# Comparing antibody variants against a Bacillales minor capsid protein

The target is a minor capsid protein from Bacillales: MPSDFIDDMANHLEAKFTLFDSFSVDVLPEDLNAITIRRTPAAPLERYLDDSRDWIIAFQILVKHQNQGQAIDTMNQLTIYLDELGPNAVTSADGSYQFIKSEIYTMPLLVEKDSRGSYIYSALFNATITKN

The starting antibody Fv, with heavy and light chains each numbered sequentially: VH: EVQLVQSGAEVKKPGASVKVSCKASGYTYKIRIIHWVRQAPGQGLEWIGGIRIRTGRAKYRRKFQGRVTMTADTSTSTVYMELSSLRSEDTAVYYCTRLGIGKSSERKDYWGQGTLVTVSS VL: DVQVTQSPSSLSASVGDRVTITCRSSQSLEDSDGDIYLSWYLHKPGKAPQLLIYGASDRASGVPDRFSGSGSGTDFTLTISSLQPEDFATYYCLQTLNLPYTFGQGTKVEIK

Modelled complex:
């Protein structure tokens, strides 16, 4: 199911990188340093489900860190990796889909420096999966 | 830091069911999958299955398929494992755990304290 | 399913001894990027399993440096360089590359 994909991607990225924190899903934590992954409201892309067996899942990564360089470096590592990610790189834990690829949609951008001094970067991605 | 706290020991008759709870506290939004592992007396560790807390979808080792049901209550950060049609060989200590897989940035697991389930006539 | 087999099933040792435990997998535990999904655990009666080594060779937080792991592909080794009194326990390897996750049969390390 597409809803499982975000958890599978989070698990995959944590397996591939020595990150300063684990991914939270959906909600950016109050912590000074945090990483979040969530689906974006990309309903139009999902409406073409039956045209090709392929689903497009749009998602966002947020990186929050007190050290701006650390936030930038973490986001850049994830972005480079996700833009080149090919078939079967992400394993569906329940076998309900096959991962085809992911690619960047919106390059990393500073969203804000919050009231406690943390820098928040955002990037948007599209993942293509095939339902089994 | 995350803590996993399990329900207390259970004594059951063969053919009954048992439901063990595992409540997470601390940074619970970082827990995506809870696994269950058991150890019967004189035996090694055995993976039973795992549940995705956010969606409630679970996967079980084949030998438990049809007898085990895992559920999640996101409002209380609690997962449950129910094992039915109990046999004496189901006597074991049952653990819930959040495993660090691959290059986890936390470099640690979280384990419940264990729940002894005794199945005897 | 991936099978993992430990050797030996038990051993007797004295404090200060070097202890070596092996784990063999029925298939490679490396993914296409070369990352390894093999962990080592310590388990004592009445306590939860304790992660010692992940990724075949990386020590978990708080684990003393006398514990080291090595190996690749299908063959892995846990080494305790100088056994301490608290190290008498049962040790398990665990593969987490593919579901179902599978533990080795265990190696009991007993005091001589």
């Amino acid at each position: 199911m597409p809803s499982d994909f975000i958890d599978d991607m989070a698990n995959h990225l944590e397996a591939k990188f020595t990150l300063f924190d684990s991914f939270s899903v959906d909600v950016l934590p109050e912590d000074l340093n945090a990483i979040t992954i969530r689906r974006t409201p990309a309903a139009p892309l999902e409406r073409y489900l039956d045209d090709s067996r392929d689903w497009i899942i749009a998602f966002q990564i947020l990186v929050k860190h007190q050290n701006q360089g650390q936030a930038i470096d973490t986001m850049n590592q994830l972005t480079i990796y996700l833009d080149e990610l090919g078939p079967n790189a992400v394993t569906s834990a329940d076998g309900s889909y096959q991962f085809i690829k992911s690619e960047i949609y919106t390059m990393p951008l500073l969203v804000e420096k919050d009231s406690r001094g943390s820098y928040i970067y955002s990037a948007l991605f599209n993942a293509t999966i095939t339902k089994n | 830091e995350v803590q996993l706290v399990q329900s207390g020991a259970e004594v059951k008759k063969p053919g009954a069911s048992v439901k063990v709870s595992c409540k997470a506290s601390g940074y619970t939004y970082k827990i995506r999958i809870i696994h269950w592992v058991r150890q019967a007396p004189g035996q090694g560790l055995e993976w039973i299955g795992g549940i995705r807390i956010r969606t409630g979808r679970a996967k079980y080792r084949r030998k438990f398929q049809g007898r085990v049901t895992m559920t999640a209550d996101t409002s209380t950060s609690t997962v449950y494992m129910e094992l039915s049609s109990l046999r004496s060989e189901d006597t074991a200590v049952y653990y819930c755990t959040r495993l660090g897989i691959g290059k986890s940035s936390e470099r640690k697991d979280y384990w419940g304290q264990g729940t002894l389930v005794t199945v005897s006539s | 399913d991936v099978q993992v087999t430990q050797s030996p099933s038990s051993l007797s040792a004295s404090v200060g001894d070097r202890v070596t435990i092996t784990c063999r997998s029925s298939q490679s535990l490396e993914d296409s990027d070369g990352d390894i999904y093999l962990s080592w655990y310590l388990h004592k009666p009445g306590k939860a399993p304790q992660l010692l080594i992940y990724g075949a060779s990386d020590r978990a937080s708080g684990v003393p440096d006398r514990f080291s792991g090595s190996g690749s592909g299908t063959d892995f080794t846990l080494t305790i360089s100088s056994l301490q009194p608290e190290d008498f326990a049962t040790y398990y390897c665990l593969q987490t590359l593919n579901l179902p996750y599978t533990f080795g049969q265990g190696t009991k390390v007993e005091i001589k």

All structures and binding effects here are predicted from computer models rather than measured.

## Heavy Tyr29Ile

Does heavy Tyr29Ile enhance binding to the target?

Result: Yes, it enhances predicted binding. In CDR-H1, isoleucine still rests against target Ser24 but gives up tyrosine's contacts with Pro29 and Asp31. The benefit may lie elsewhere, as heavy Ser104 and Arg107 now reach the target. This variant becomes the template, the best design so far, on which the next is built.

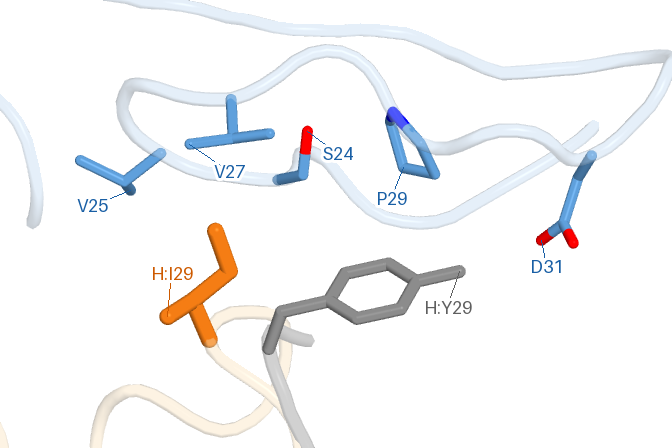
Heavy Tyr29Ile near target Ser24, Pro29 and Asp31, with the old side chain gray, the new orange and the target blue. Each close-up shows one of several predicted models, with close polar atoms joined by dashes; the description keeps to bonds found in a majority of the models.

## Heavy Arg32Pro + Lys103Gly

Does heavy Arg32Pro + Lys103Gly cost us anything?

Result: Yes, much predicted binding is lost, and no reliable pose emerges. Heavy Arg32 pairs with target Glu14 and hydrogen-bonds to Asn11, while heavy Lys103 lies against target Lys16 and Phe17. Proline and glycine might also disturb their loops, but their effects cannot be separated.

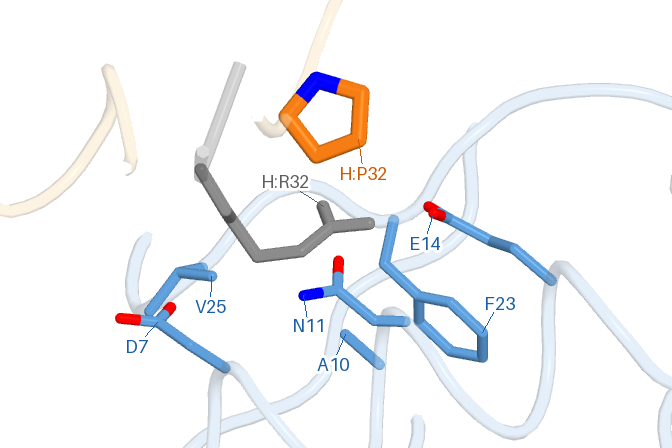
Heavy Arg32Pro near target Asn11, Glu14 and Phe23.

## Heavy Arg52His + Lys103Thr

Does heavy Arg52His + Lys103Thr make a weaker binder?

Result: Yes, far weaker in prediction, with no convincing placement on the target. Heavy Arg52 in CDR-H2 forms salt bridges with target Asp4 and Asp8. Shorter, mostly neutral histidine probably cannot replace them, though threonine in CDR-H3 may share the blame.

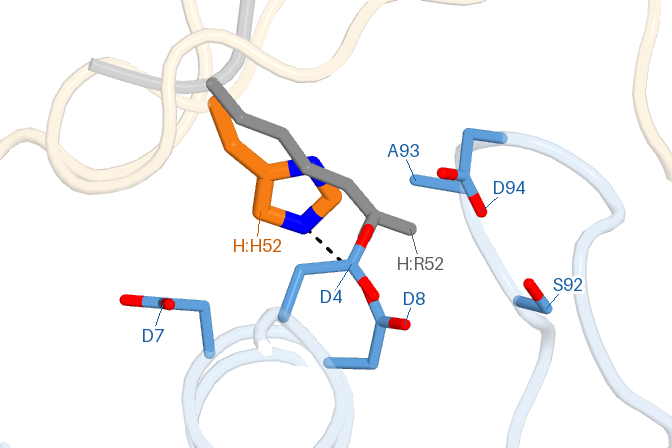
Heavy Arg52His near target Asp4, Asp7 and Asp8.

## Heavy Arg32Ile + Arg54Leu

Does heavy Arg32Ile + Arg54Leu tend to improve or spoil binding?

Result: It badly spoils modelled binding, leaving the pose uncertain. The template's arginines pair with target Glu14 and Asp7, respectively, and both hydrogen-bond to the target backbone. Hydrocarbon side chains can do neither, a plausible reason for the loss.

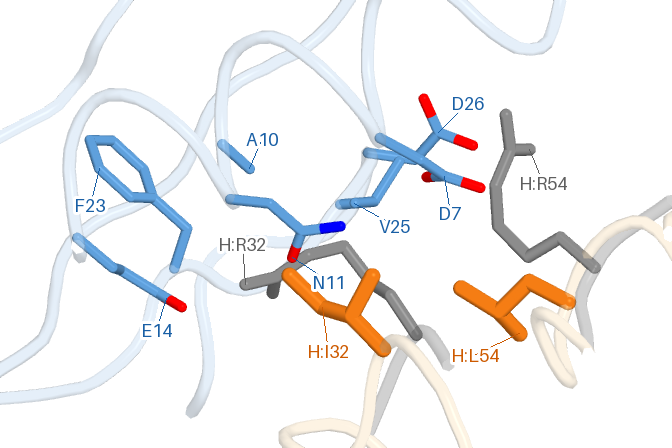
Heavy Arg32Ile + Arg54Leu laid onto the template's pose, near target Asp7 and Glu14.

## Heavy Lys30Leu + Arg32Leu

Does heavy Lys30Leu + Arg32Leu enhance binding?

Result: No, it greatly reduces predicted binding. CDR-H1 loses salt bridges to target Asp21, Asp31 and Glu14, neither leucine finds a lasting partner, and the antibody shifts. Together, the two charges may help orient it.

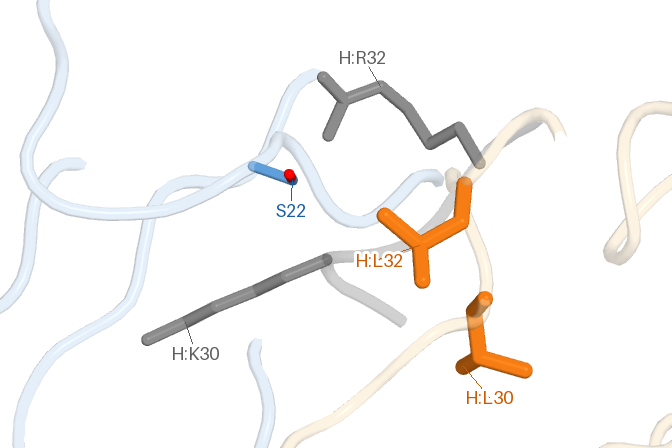
Heavy Lys30Leu + Arg32Leu near target Ser22, with the template laid onto the new pose.

## Heavy Lys59Arg + Ile101Tyr

Does heavy Lys59Arg + Ile101Tyr cost any binding?

Result: Yes, the computed loss is large. Both positions go from grazing the target to hydrogen-bonding with it, arginine to the Ala93 backbone and tyrosine to Asn11. However, heavy Arg54, Arg98 and Lys103 lose existing hydrogen bonds. Although others form, the bulkier pair may unsettle the fit.

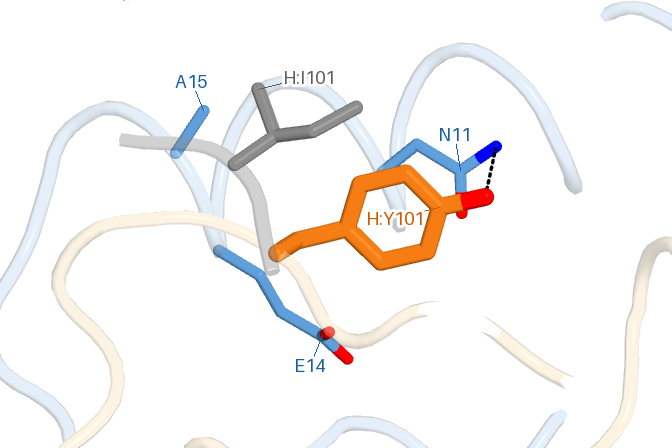
Heavy Ile101Tyr near target Asn11, Glu14 and Ala15.

## Heavy Arg57Lys + Asp109Asn

Does heavy Arg57Lys + Asp109Asn make a weaker binder?

Result: No, a stronger one in prediction, and it becomes the template. Lysine in CDR-H2 keeps arginine's links to target Ser3 and Asp4 and adds a salt bridge to Asp94. Heavy position 109 makes no consistent contact either way, but removing its negative charge could suit this acidic surface.

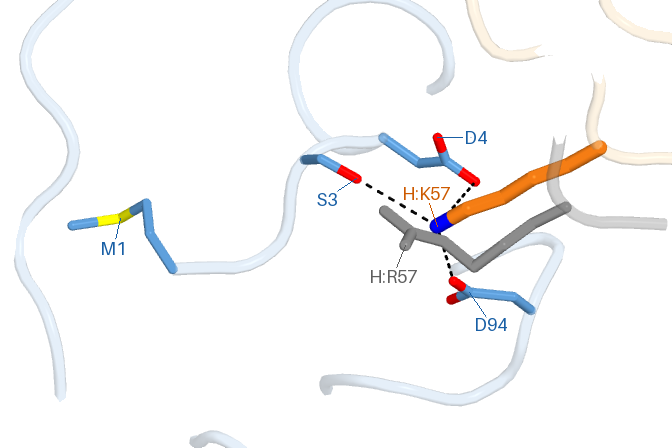
Heavy Arg57Lys near target Ser3, Asp4 and Asp94.

## Heavy Tyr27His + Ile33Glu

Does heavy Tyr27His + Ile33Glu improve or spoil binding?

Result: It improves predicted binding, and both CDR-H1 swaps join the template. Histidine trades tyrosine's packing against target Pro29 and Asp31 for a hydrogen bond to Asp31. Glutamate hydrogen-bonds to target Asn11, which isoleucine only brushes. Either polar contact could account for the gain.

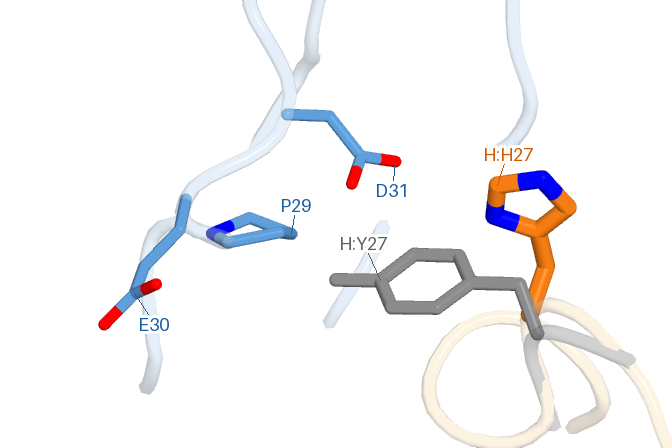
Heavy Tyr27His near target Pro29 and Asp31.

## Heavy Ile29Ser + Lys103Gly

Does heavy Ile29Ser + Lys103Gly enhance binding?

Result: No, it reduces modelled binding. Serine loses isoleucine's close fit against target Ser24 and Val27. Glycine loses lysine's packing against target Lys16 and Phe17, along with the backbone hydrogen bond to Ala15. Either replacement may be too small.

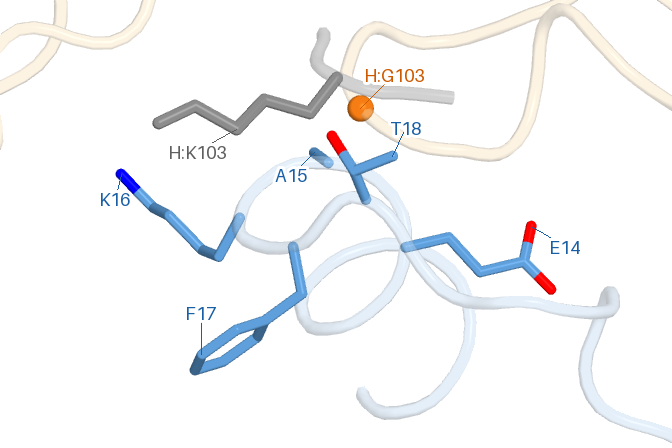
Heavy Lys103Gly near target Ala15, Lys16 and Phe17.

## Heavy Lys57Arg

Does heavy Lys57Arg cost us anything?

Result: No, predicted binding holds about level, and the template keeps lysine. Arginine retains the hydrogen bond to target Ser3 and pairs with Asp4 in place of Asp94. Either positive side chain seems adequate, hinting that heavy Asp109Asn contributes to the earlier gain.

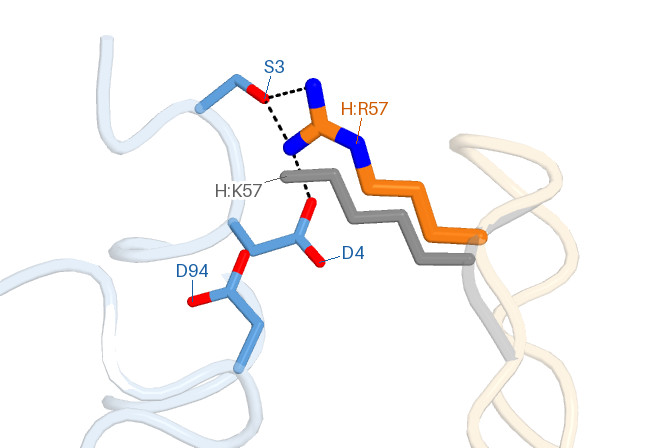
Heavy Lys57Arg near target Ser3, Asp4 and Asp94.

## Heavy Ile101Val + Ser104Phe

Does heavy Ile101Val + Ser104Phe weaken the binder?

Result: Yes, it is predicted to be weaker. Valine, like isoleucine, only skims the target. Heavy Ser104, however, holds CDR-H3 against the backbone of target Glu14 through hydrogen bonds that vanish with phenylalanine. That swap is the likelier cause, though it is not tested alone.

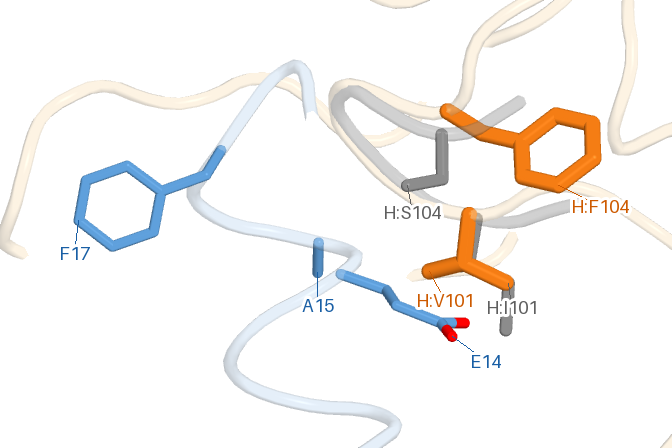
Heavy Ile101Val + Ser104Phe near target Glu14, Ala15 and Phe17.

## Heavy Arg107Trp

Does heavy Arg107Trp tend to improve or spoil binding?

Result: In prediction it seems to do neither, so arginine stays. Tryptophan also hydrogen-bonds to the backbone of target Leu19 and lies against Asp21 and Ser22. A large hydrogen-bond donor apparently suffices at this CDR-H3 position, even without a charge.

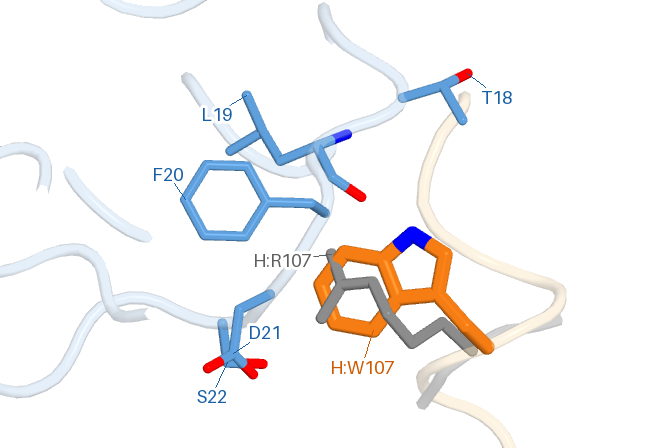
Heavy Arg107Trp near target Leu19, Asp21 and Ser22.

## Heavy Ser104Arg

Does heavy Ser104Arg enhance binding?

Result: No, it sharply reduces computed binding. Arginine gains a salt bridge to target Glu14 but loses serine's bonds to its backbone, and heavy Arg107 loses contacts with target Leu19, Asp21 and Ser22. A small side chain probably lets this loop sit close, which seems to matter more than another charge pair.

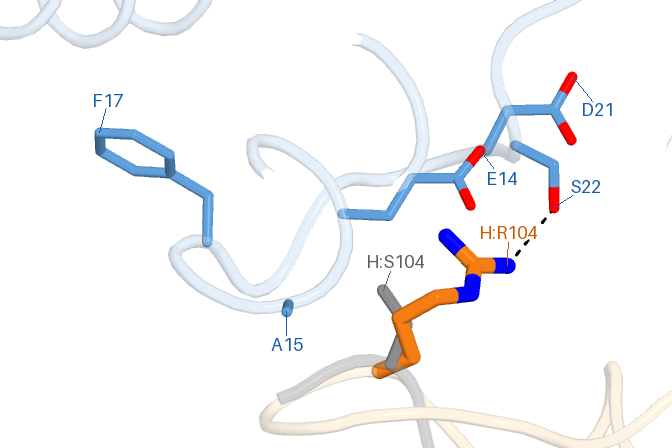
Heavy Ser104Arg near target Glu14, Asp21 and Ser22.

## Light Tyr37Ala

Does light Tyr37Ala cost any binding?

Result: Yes, predicted binding falls. This CDR-L1 tyrosine only grazes target Ala15 and Lys16, and alanine makes no stable contact, so direct interactions explain little. Heavy Arg107 also loses packing, suggesting that the ring may support CDR-H3.

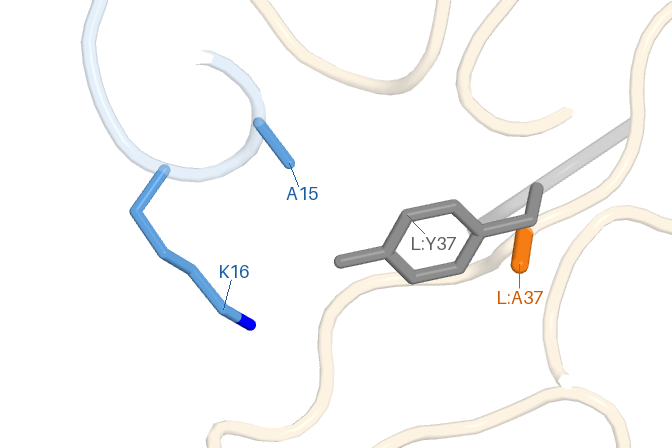
Light Tyr37Ala near target Ala15 and Lys16.

## Heavy Arg32Leu + Lys108Ser

Does heavy Arg32Leu + Lys108Ser make a weaker binder?

Result: No, modelled binding is about unchanged, and the template stands. Leucine rests against target Ala10 and Asn11, and serine hydrogen-bonds to target Ser22. Both positions lose salt bridges to target Glu14, but heavy Arg98 forms one, perhaps compensating. Heavy Arg32 is therefore replaceable in this setting.

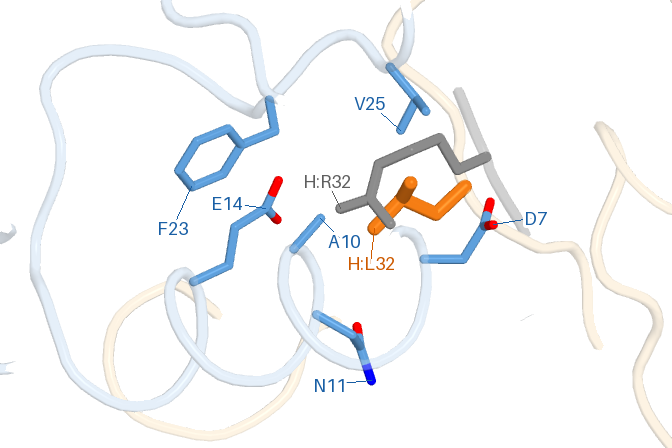
Heavy Arg32Leu near target Ala10, Asn11 and Glu14.

## Heavy Ile29Tyr

Does heavy Ile29Tyr improve or spoil binding?

Result: It is predicted to do neither, so isoleucine stays. Tyrosine leaves target Val27, reaches Pro29 and hydrogen-bonds to Asp31, while heavy Lys30 loses its salt bridge to that aspartate. These changes may cancel, and isoleucine's earlier advantage seems to depend on its surroundings.

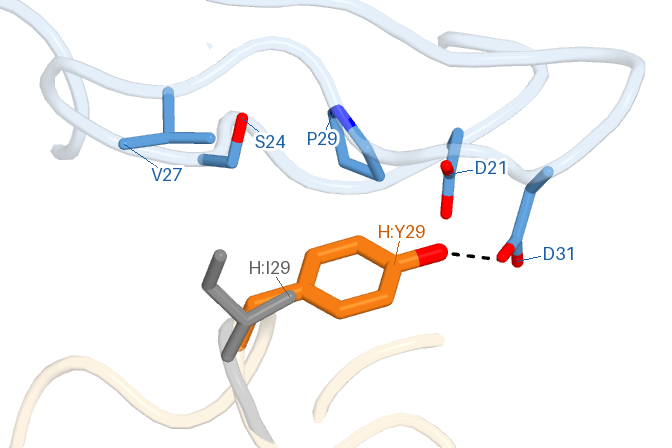
Heavy Ile29Tyr near target Val27, Pro29 and Asp31.

## The resulting design

The best design carries heavy Tyr27His + Tyr29Ile + Ile33Glu + Arg57Lys + Asp109Asn. Its interface is modelled with confidence, and its predicted binding is far better than the starting antibody's.

Its sequence: VH: EVQLVQSGAEVKKPGASVKVSCKASGHTIKIREIHWVRQAPGQGLEWIGGIRIRTGKAKYRRKFQGRVTMTADTSTSTVYMELSSLRSEDTAVYYCTRLGIGKSSERKNYWGQGTLVTVSS VL: DVQVTQSPSSLSASVGDRVTITCRSSQSLEDSDGDIYLSWYLHKPGKAPQLLIYGASDRASGVPDRFSGSGSGTDFTLTISSLQPEDFATYYCLQTLNLPYTFGQGTKVEIK

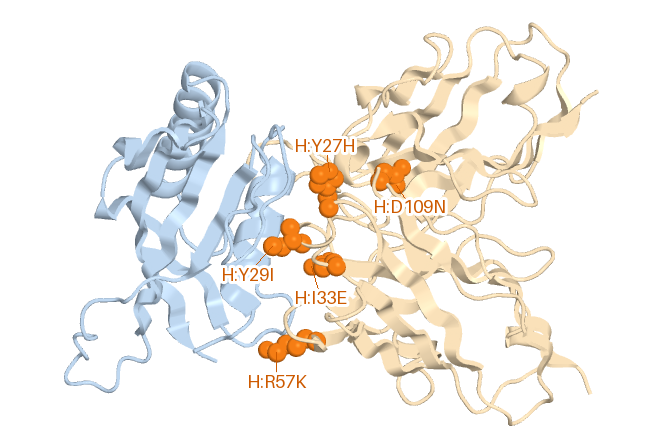
The whole complex, with the target pale blue, the antibody pale orange and side chains that differ from the start as orange spheres.

## What this target wants

The predictions favor positive side chains facing the target's acids: heavy Lys30 at Asp21 and Asp31, heavy Arg52 and Arg54 at helical Asp4, Asp7 and Asp8, and lysine or arginine at heavy 57. Target Glu14 appears to accept a positive partner from heavy 32, 98 or 108. The charges reverse at target Lys16, which meets light Asp31, Asp33 and Asp35.

They also favor close polar contacts: heavy His27 and Glu33 taken together, a small serine at heavy 104, and a large hydrogen-bond donor at heavy 107. Isoleucine or tyrosine at heavy 29 and lysine at heavy 103 supply packing, while light Tyr37 and neutral heavy Asn109 may help indirectly.

The models argue against stripping several positive charges from CDR-H1 and CDR-H2, shrinking heavy 103 or light 37, and enlarging heavy 104, though only the last two are tested alone. A new hydrogen bond or salt bridge is no assurance of better predicted binding when it displaces contacts already there.